# Mutating a minibinder against a bacterial Hpt domain

The target was a bacterial protein containing a histidine phosphotransfer (Hpt) domain, a helical module known from phosphorelay signalling.

Target sequence: MTEQNLPTEHHEHEAMIDWSILEMLRSLRKKDGPDPGTKLINIFISSSPALLNSMQAAIQAASPESLANAAHSMKSGSLNMGATGLGELCAKLEQIGRSGTMNEAEDLLAKINREYVAVVAAFEKKLTEN

The starting design was an 85-residue minibinder: SKEEELEELEDEYIDLAVEFLEALMFYLPGDTMKDFIKDLIKYPGDFEAIIKELAVKDPAKAEKVLSIYERIKSVYRRIIEVIKQ

Here is the predicted structure of the unmutated complex.
């Protein structure tokens, strides 16, 4: 095994996140009140699995319109929470659904799922800081 | 006291603003959240057009969002009244 063939290079893909959204939400916090950033992150985390499942189901049913609609919603939620990498992947999947050509949809959804896991990990780590 | 009442009203306003953002998270155009947060920090803003658009897609959600928006405006008016006392 040569060093070039070793899996020694671990691509730690940190989620692409614009943290200024969370910073703005935290600026709304009042004394002893709930953290608005925590509330919105929790809603994103709790709501996103249904959208991911809808994308998978739309691909399995060969339903481009359902795929585009679910991907659009996930794009919106991702970008609005600052998860820019996830949002860009969802925009590509939305485009696939709008085009009606589903050939690469499964591979793109796999990338979306991996980025989603990274986004959740980053959000959870950020919540424990402070 | 006046100071205590304002603090409670401001806490209620922020809670409603957050609830409003939660309801709209997946429906807002993806690059508008910062602007929405900035507007809500200062005053309720005008969200009628966005709520009307939501009503086409999801009438039940739009009704809930409209209810939150009306409460936000009501709390804001009360804050202004208390400040003027």
């Amino acid at each position: 095994m040569t060093e070039q063939n070793l899996p020694t290079e671990h691509h730690e893909h940190e989620a692409m996140i614009d943290w200024s959204i969370l910073e703005m939400l935290r600026s709304l916090r009042k004394k002893d009140g709930p953290d608005p950033g925590t509330k919105l992150i929790n809603i994103f985390i709790s709501s996103s699995p249904a959208l991911l499942n809808s994308m998978q189901a739309a691909i399995q049913a060969a339903s481009p319109e359902s795929l585009a609609n679910a991907a659009h919603s996930m794009k919106s939620g991702s970008l609005n929470m600052g998860a820019t990498g996830l949002g860009e992947l969802c925009a590509k999947l939305e485009q696939i659904g709008r085009s009606g050509t589903m050939n690469e949809a499964e591979d793109l959804l796999a990338k979306i799922n991996r980025e989603y896991v990274a986004v959740v990990a980053a959000f959870e780590k950020k919540l424990t800081e402070n | 006291s006046k100071e205590e009442e304002l603090e409670e009203l401001e806490d209620e306003y922020i809670d409603l603003a957050v609830e409003f953002l939660e309801a709209l998270m997946f429906y807002l155009p993806g690059d508008t959240m910062k602007d929405f947060i900035k507007d809500l920090i200062k005053y309720p803003g005008d969200f009628e057009a966005i709520i009307k658009e939501l009503a086409v897609k999801d009438p039940a959600k739009a009704e809930k969002v409209l209810s939150i928006y009306e409460r936000i405006k009501s709390v804001y008016r009360r804050i202004i009244e208390v400040i003027k006392q």

The site on the target was a largely hydrophobic helical surface that included Met24, Leu25, Leu40, Ile43, Phe44, Leu51 and Met81. It was bordered by a loop carrying Leu28 and Lys30, and by the polar Ser76 and Asn80.

All structures were modelled, and every effect came from comparing predicted interfaces, with nothing measured. Each trial mutated the best binder so far, called the parent.

## The binder's loop and second helix

Trial 1 changed phenylalanine 26 to glutamate and lysine 38 to arginine. The phenylalanine had packed against target Phe44, Ser47, Leu51 and Gly77, and the lysine against target Met24. Predicted affinity fell. Binder Glu26 made no lasting contact and Arg38 only grazed the target, suggesting that a carboxylate could not replace a ring in this mostly nonpolar pocket.

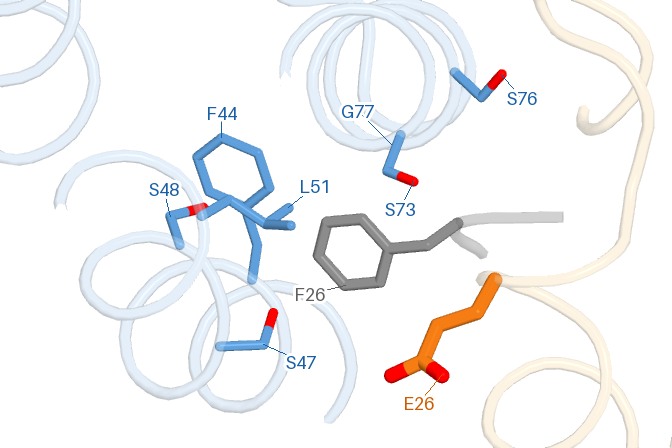
Phenylalanine 26 to glutamate near target Phe44 and Leu51, with the old side chain gray, the new one orange and target residues blue. Here and below, any dashes link polar atoms that lie close in one sampled model; the text goes by what most predictions agree on, which may be fewer bonds.

Trial 2 changed leucine 21, which lay against target Leu40, to methionine, and the pocket-bound phenylalanine 26 to leucine. The pair was predicted to weaken binding. Binder Met21 kept its partner and added target Leu25, but Leu26 merely brushed the pocket, so hydrophobicity alone was probably insufficient there.

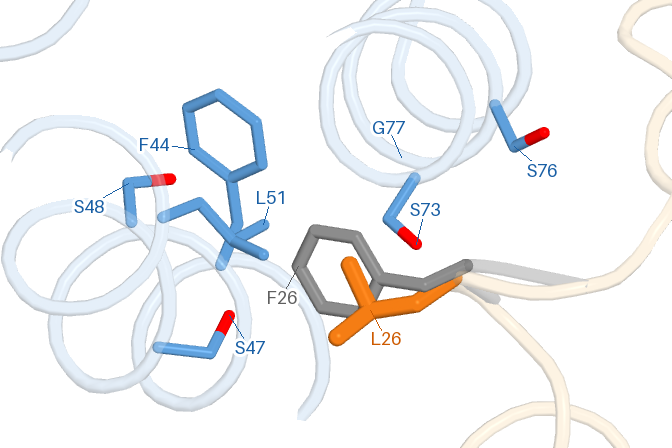
Phenylalanine 26 to leucine, with target Phe44, Ser47, Leu51 and Gly77.

Trial 3 changed glutamate 7, methionine 33 and isoleucine 41 to arginine, and leucine 28 to isoleucine. The glutamate had no steady partner, the methionine touched target Ile21 and Asn80, the isoleucine touched target Leu28, and the leucine's backbone hydrogen-bonded to target Ser76 and Asn80. The variant ranked far lower and could not be placed reliably. Charges at two packing positions may have been responsible, although no mutation was isolated.

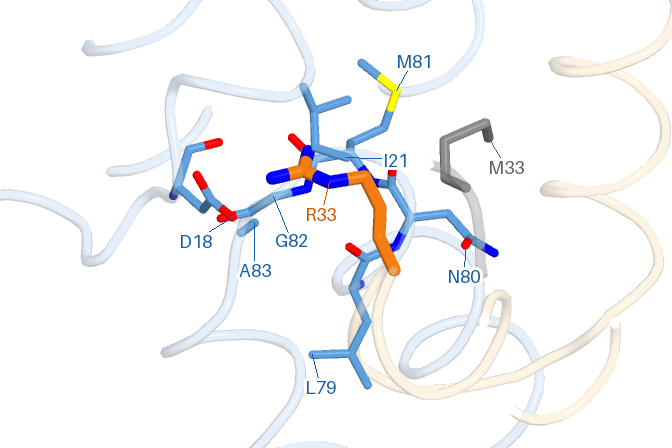
Methionine 33 to arginine, overlaid on the parent's pose near target Ile21 and Asn80.

## The end of the binder's first helix

Trial 4 changed methionine 25 to tryptophan and lysine 38, the partner of target Met24, to leucine. The methionine had packed against target Leu40, Ile43, Phe44 and Met81, with a backbone hydrogen bond to Asn80. Predicted affinity fell sharply. Binder Leu38 kept its contact. Binder Trp25 gained a hydrogen bond to the backbone of target Gly77 but lost Ile43 and Phe44, and binder Phe26 also lost target Phe44. The indole was probably too bulky.

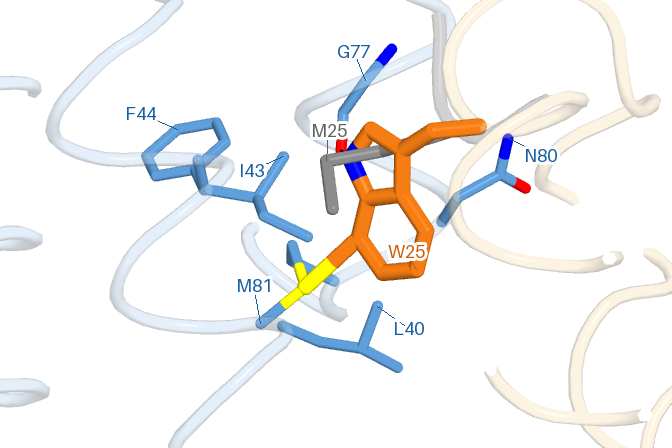
Methionine 25 to tryptophan, with target Leu40, Phe44, Gly77 and Met81.

Trial 5 changed only methionine 25 to aspartate, within the same hydrophobic cluster. This was expected to hurt severely, and no dependable binding pose emerged. A short, charged side chain would likely lose the packing and be costly to strip of water.

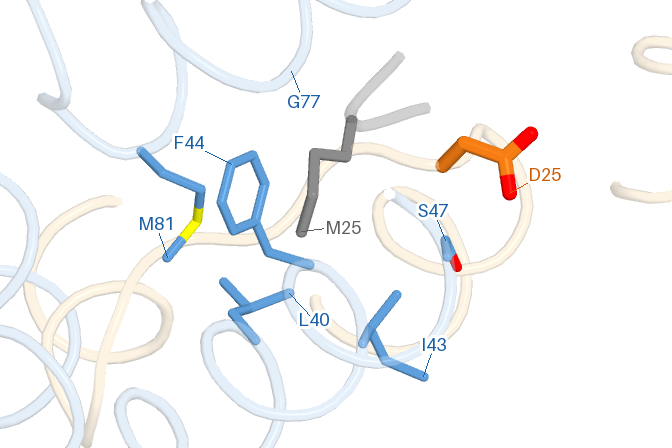
Methionine 25 to aspartate, overlaid on the parent's pose among target Leu40, Ile43, Phe44 and Met81.

## The flanks of the hydrophobic surface

Trial 6 changed aspartate 11 to asparagine, glutamate 22 to arginine and phenylalanine 26 to tryptophan. These had touched, respectively, target Lys30, target Leu40 and Ile43, and the Phe44 pocket. Predicted affinity was essentially unchanged. Binder Trp26 reproduced the old ring's contacts, Asn11 moved to target Pro34, and Arg22 kept only target Ile43. A new salt bridge from binder Asp15 to target Lys39 may have offset binder Met25's loss of target Leu40 and Ile43.

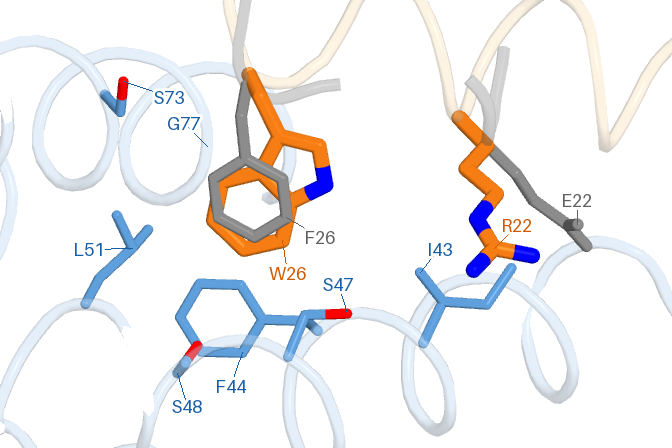
Phenylalanine 26 to tryptophan and glutamate 22 to arginine, with target Ile43, Phe44 and Leu51.

Trial 7 changed glutamate 22 to aspartate, phenylalanine 26 to leucine and isoleucine 37 to serine. The first two had the contacts just described, and the isoleucine rested on target Met24 and Leu25. The combination was predicted to weaken binding greatly, leaving the pose uncertain. Shrinking all three side chains plausibly removed too much packing.

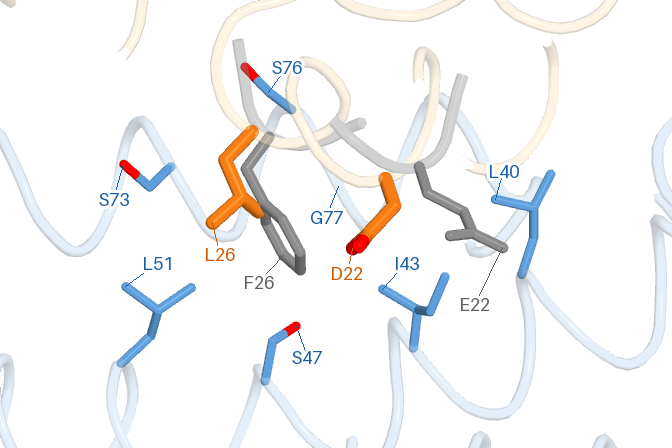
Phenylalanine 26 to leucine and glutamate 22 to aspartate, with target Leu40, Ile43 and Leu51.

Trial 8 changed aspartate 11 to arginine, leucine 28 to histidine, methionine 33 to serine and isoleucine 37 to phenylalanine. Their respective target partners had been Lys30; Ser76 and Asn80; Ile21 and Asn80; and Met24 and Leu25. The variant ranked about level with the parent. Binder Phe37 reached target Ile21, Leu25 and Leu40, perhaps compensating for the rest: Ser33 disengaged, His28 retained only target Ser76, and Arg11 sat near the like charge of target Lys30.

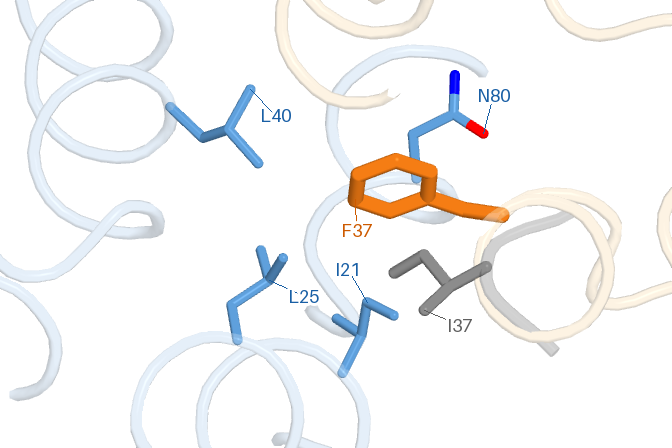
Isoleucine 37 to phenylalanine near target Ile21, Leu25 and Leu40, with the parent overlaid on the variant's pose.

## The binder's first helix and adjoining loop

Trial 9 changed valine 18, which touched target Pro36, Lys39 and Leu40, to leucine. Predicted affinity rose, and the variant became the parent. Binder Leu18 packed only against target Pro36, so its own contacts did not explain the gain. Elsewhere, the backbone of binder Thr32 bonded to target Asn80, and binder Leu40 replaced Ile41 against target Leu28. Leucine's greater preference for helices may have contributed.

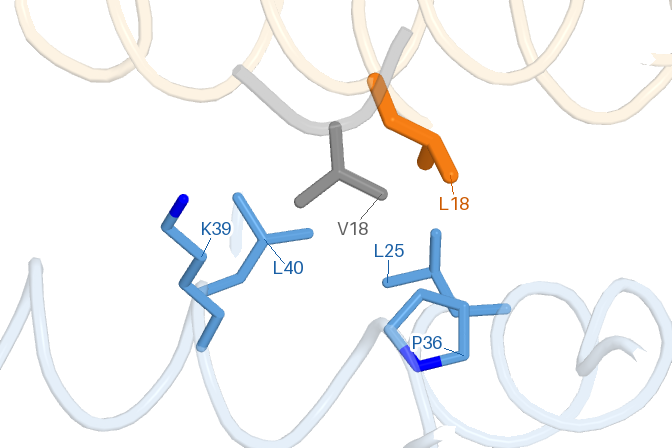
Valine 18 to leucine, with target Pro36, Lys39 and Leu40.

Trial 10 changed leucine 18 to isoleucine, phenylalanine 26 to tryptophan, methionine 33 to lysine and lysine 38 to arginine. The old residues had met target Pro36, the Phe44 pocket, Asn80 and, marginally, Met24, in that order. Together these were expected to hurt considerably. Binder Ile18 kept its partner and Trp26 and Arg38 gained contacts, but Lys33 disengaged and the pose shifted. The backbones of binder Leu28 and Thr32 let go of target Asn80, which possibly outweighed the gains.

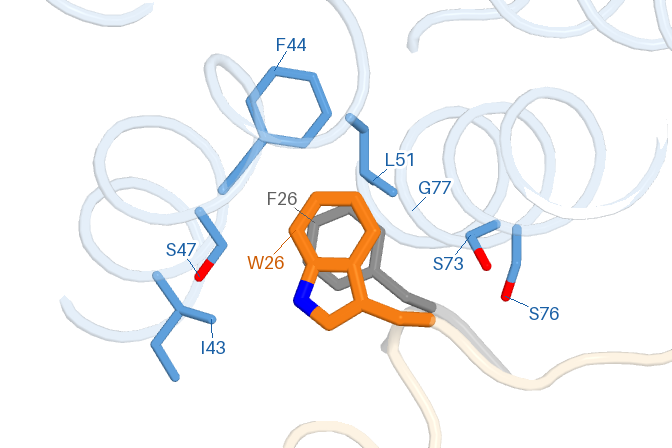
Phenylalanine 26 to tryptophan, with target Phe44, Leu51, Ser73 and Gly77.

Trial 11 changed glutamate 10 to arginine, glutamate 22 to glycine and leucine 28 to isoleucine. In this parent the first had no steady partner, and the second packed on target Lys39, Leu40 and Ile43, forming a salt bridge with the lysine. The leucine's backbone bonded to target Ser76 and Asn80. This variant ranked higher and was carried forward. Binder Arg10 stayed free, Gly22 hardly touched the target, and Ile28 both bonded to and packed against target Asn80. Binder Glu7 and Asp11 replaced Asp15 in salt bridges to target Lys30. Removing bulk at position 22 may have let the helix settle better.

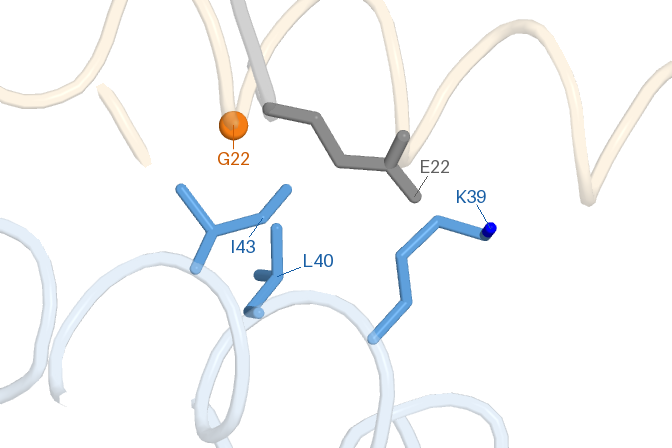
Glutamate 22 to glycine, with target Lys39, Leu40 and Ile43.

Trial 12 changed phenylalanine 26 to methionine and isoleucine 28, the partner of target Asn80, to glutamine. The ring's contacts by then included target Ser73 and Met74. Predicted affinity dropped steeply. Binder Met26 reached neither residue, Gln28 kept the backbone bond without the packing, and binder Pro29 lost its backbone bond to target Asn80. The more flexible side chains probably held the loop less snugly.

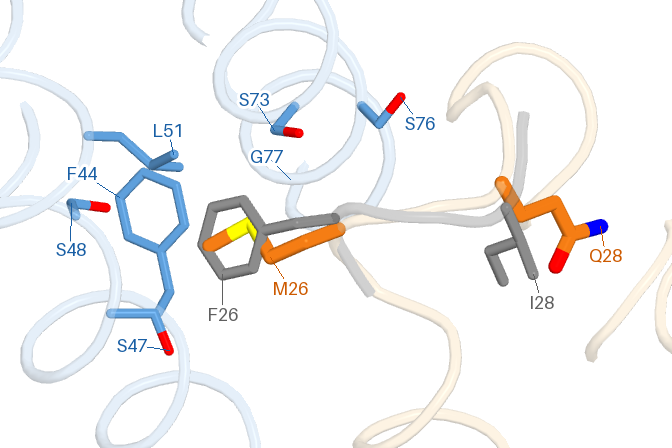
Phenylalanine 26 to methionine and isoleucine 28 to glutamine, with target Phe44, Leu51, Ser73 and Ser76.

## Around target Ile43 and Asn80

Trial 13 changed glycine 22 to glutamine and methionine 33 to serine. The glycine had skimmed target Leu40 and Ile43, while the methionine packed against target Asn80 and bonded to it through the backbone. The result ranked much lower. Binder Gln22 packed on target Ile43 and Ser33 hydrogen-bonded to target Asn80, but binder Phe26 lost target Met74 and Asp15 lost its salt bridge to target Lys39. Since serine 33 had been tolerated in trial 8, renewed bulk at position 22 was a plausible, unproven cause.

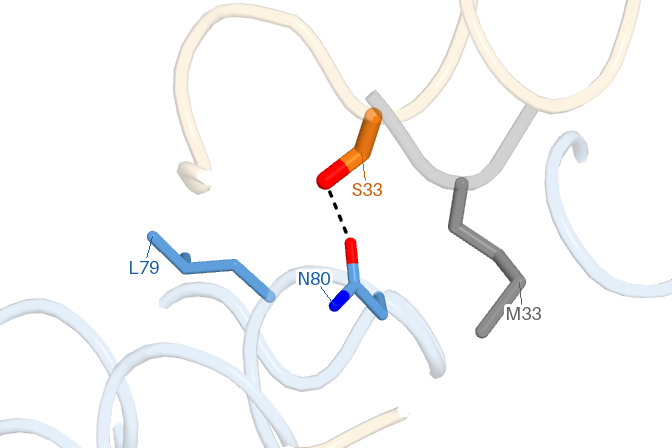
Methionine 33 to serine, with target Leu79 and Asn80.

Trial 14 changed aspartate 15 to glutamate, glycine 22 to glutamate, methionine 25 to serine and methionine 33 to glutamine. Their respective target partners had been Lys39, the edge of Leu40 and Ile43, the hydrophobic cluster, and Asn80. The set was predicted to weaken binding markedly. Binder Glu15 kept the salt bridge, Glu22 touched target Ile43, and Gln33 kept the backbone bond. However, Ser25 only brushed target Ser47, and the pose shifted, drawing binder Phe26 away from target Leu51, Ser73 and Met74. Lost packing at position 25 likely mattered most.

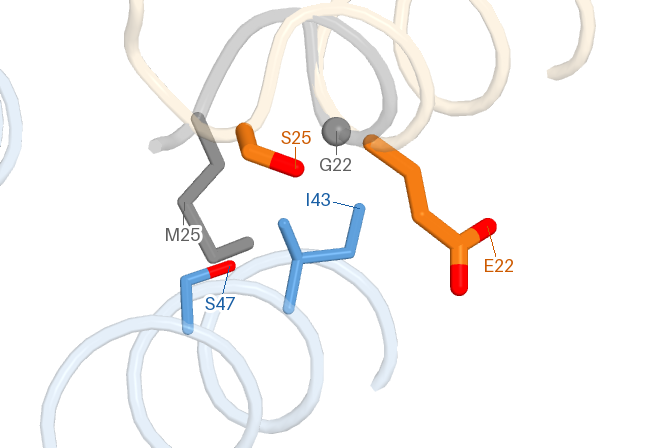
Methionine 25 to serine and glycine 22 to glutamate near target Ile43 and Ser47, with the parent overlaid on the variant's pose.

Trial 15 changed aspartate 11 to asparagine and glycine 30 to leucine. The aspartate had formed a salt bridge with target Lys30, and the glycine had lightly touched target Ser76, Leu79 and Asn80. The pair was expected to help and was retained. Binder Leu30 packed on target Ile21, Asn11 stayed against target Lys30, and binder Ile14 gained target Leu28, Arg29 and Lys30. The added packing apparently outweighed the salt bridges lost by binder positions 7, 11 and 15.

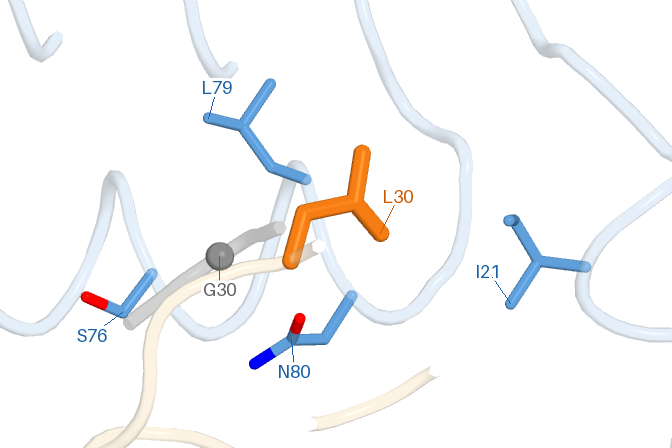
Glycine 30 to leucine, with target Ile21, Leu79 and Asn80.

Trial 16 changed methionine 25 to leucine, methionine 33 to phenylalanine, aspartate 35 to serine and phenylalanine 36 to valine. The first occupied the hydrophobic cluster, the second lay on target Asn80, and the others had no steady contacts. Predicted affinity rose, and the mutations were kept. Binder Leu25 held target Phe44, Asn80 and Met81 but gave up Leu40, Ile43 and Gly77. Binder Phe33 stayed on target Asn80, while Ser35 and Val36 remained free. Binder Phe26 regained target Met74 and Ala17 met target Leu28, hinting at a better overall fit that could not be credited to any one mutation.

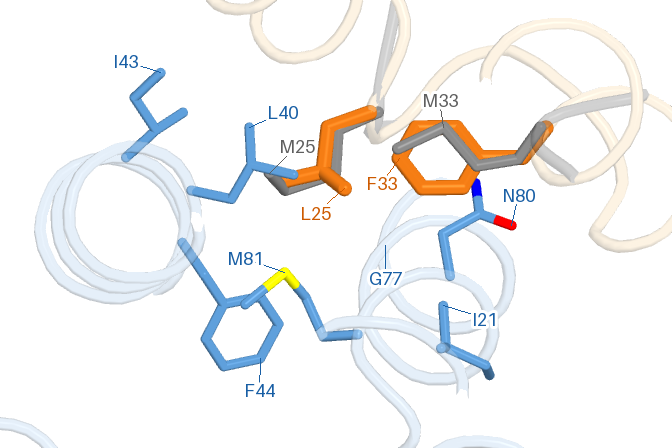
Methionine 25 to leucine and methionine 33 to phenylalanine, with target Phe44, Asn80 and Met81.

## What the target wants from a binder

The best design was that of trial 16, which accumulated the mutations of trials 9, 11, 15 and 16. It ranked far above the start and had a confidently predicted interface.

Final sequence: SKEEELEELRNEYIDLALEFLGALLFYIPLDTFKSVIKDLIKYPGDFEAIIKELAVKDPAKAEKVLSIYERIKSVYRRIIEVIKQ

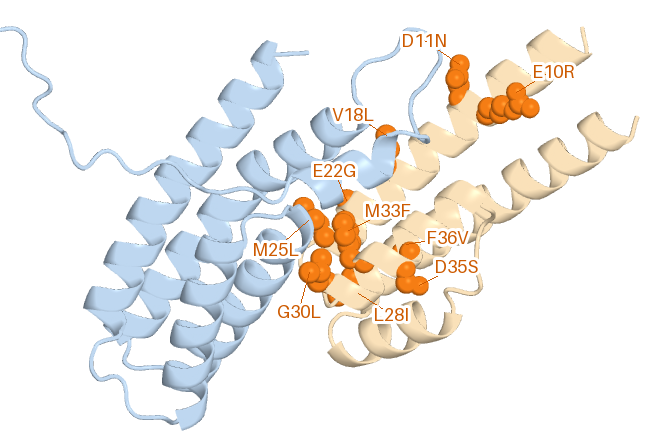
The final complex, with the target pale blue, the binder pale orange and side chains differing from the start as orange spheres.

The predictions favored two neighboring hydrophobic anchors on the binder. Position 25 suited leucine or methionine against target Phe44 and Met81, and variants with aspartate, serine or tryptophan there ranked far lower. Position 26 suited phenylalanine in the pocket of target Phe44, Leu51 and Met74. Tryptophan was tolerated in one combination, but every variant without an aromatic ring there ranked lower.

Target Asn80 accommodated backbone hydrogen bonds from binder Leu25, Ile28 and Leu30, with Phe33 packed alongside and Leu30 finally resting on target Leu79. Nonpolar binder side chains at positions 14, 17, 18, 21, 37 and 41 covered target Met24, Leu25, Leu28, Pro36 and Leu40. Leucine was favored over valine at position 18, whereas peripheral salt bridges appeared exchangeable.

On evidence from combined mutations only, the predictions also favored keeping glycine at binder position 22 once it was in place, and avoiding positive charge at position 33. Above all, they favored keeping charge out of the two anchors and leaving their fit undisturbed.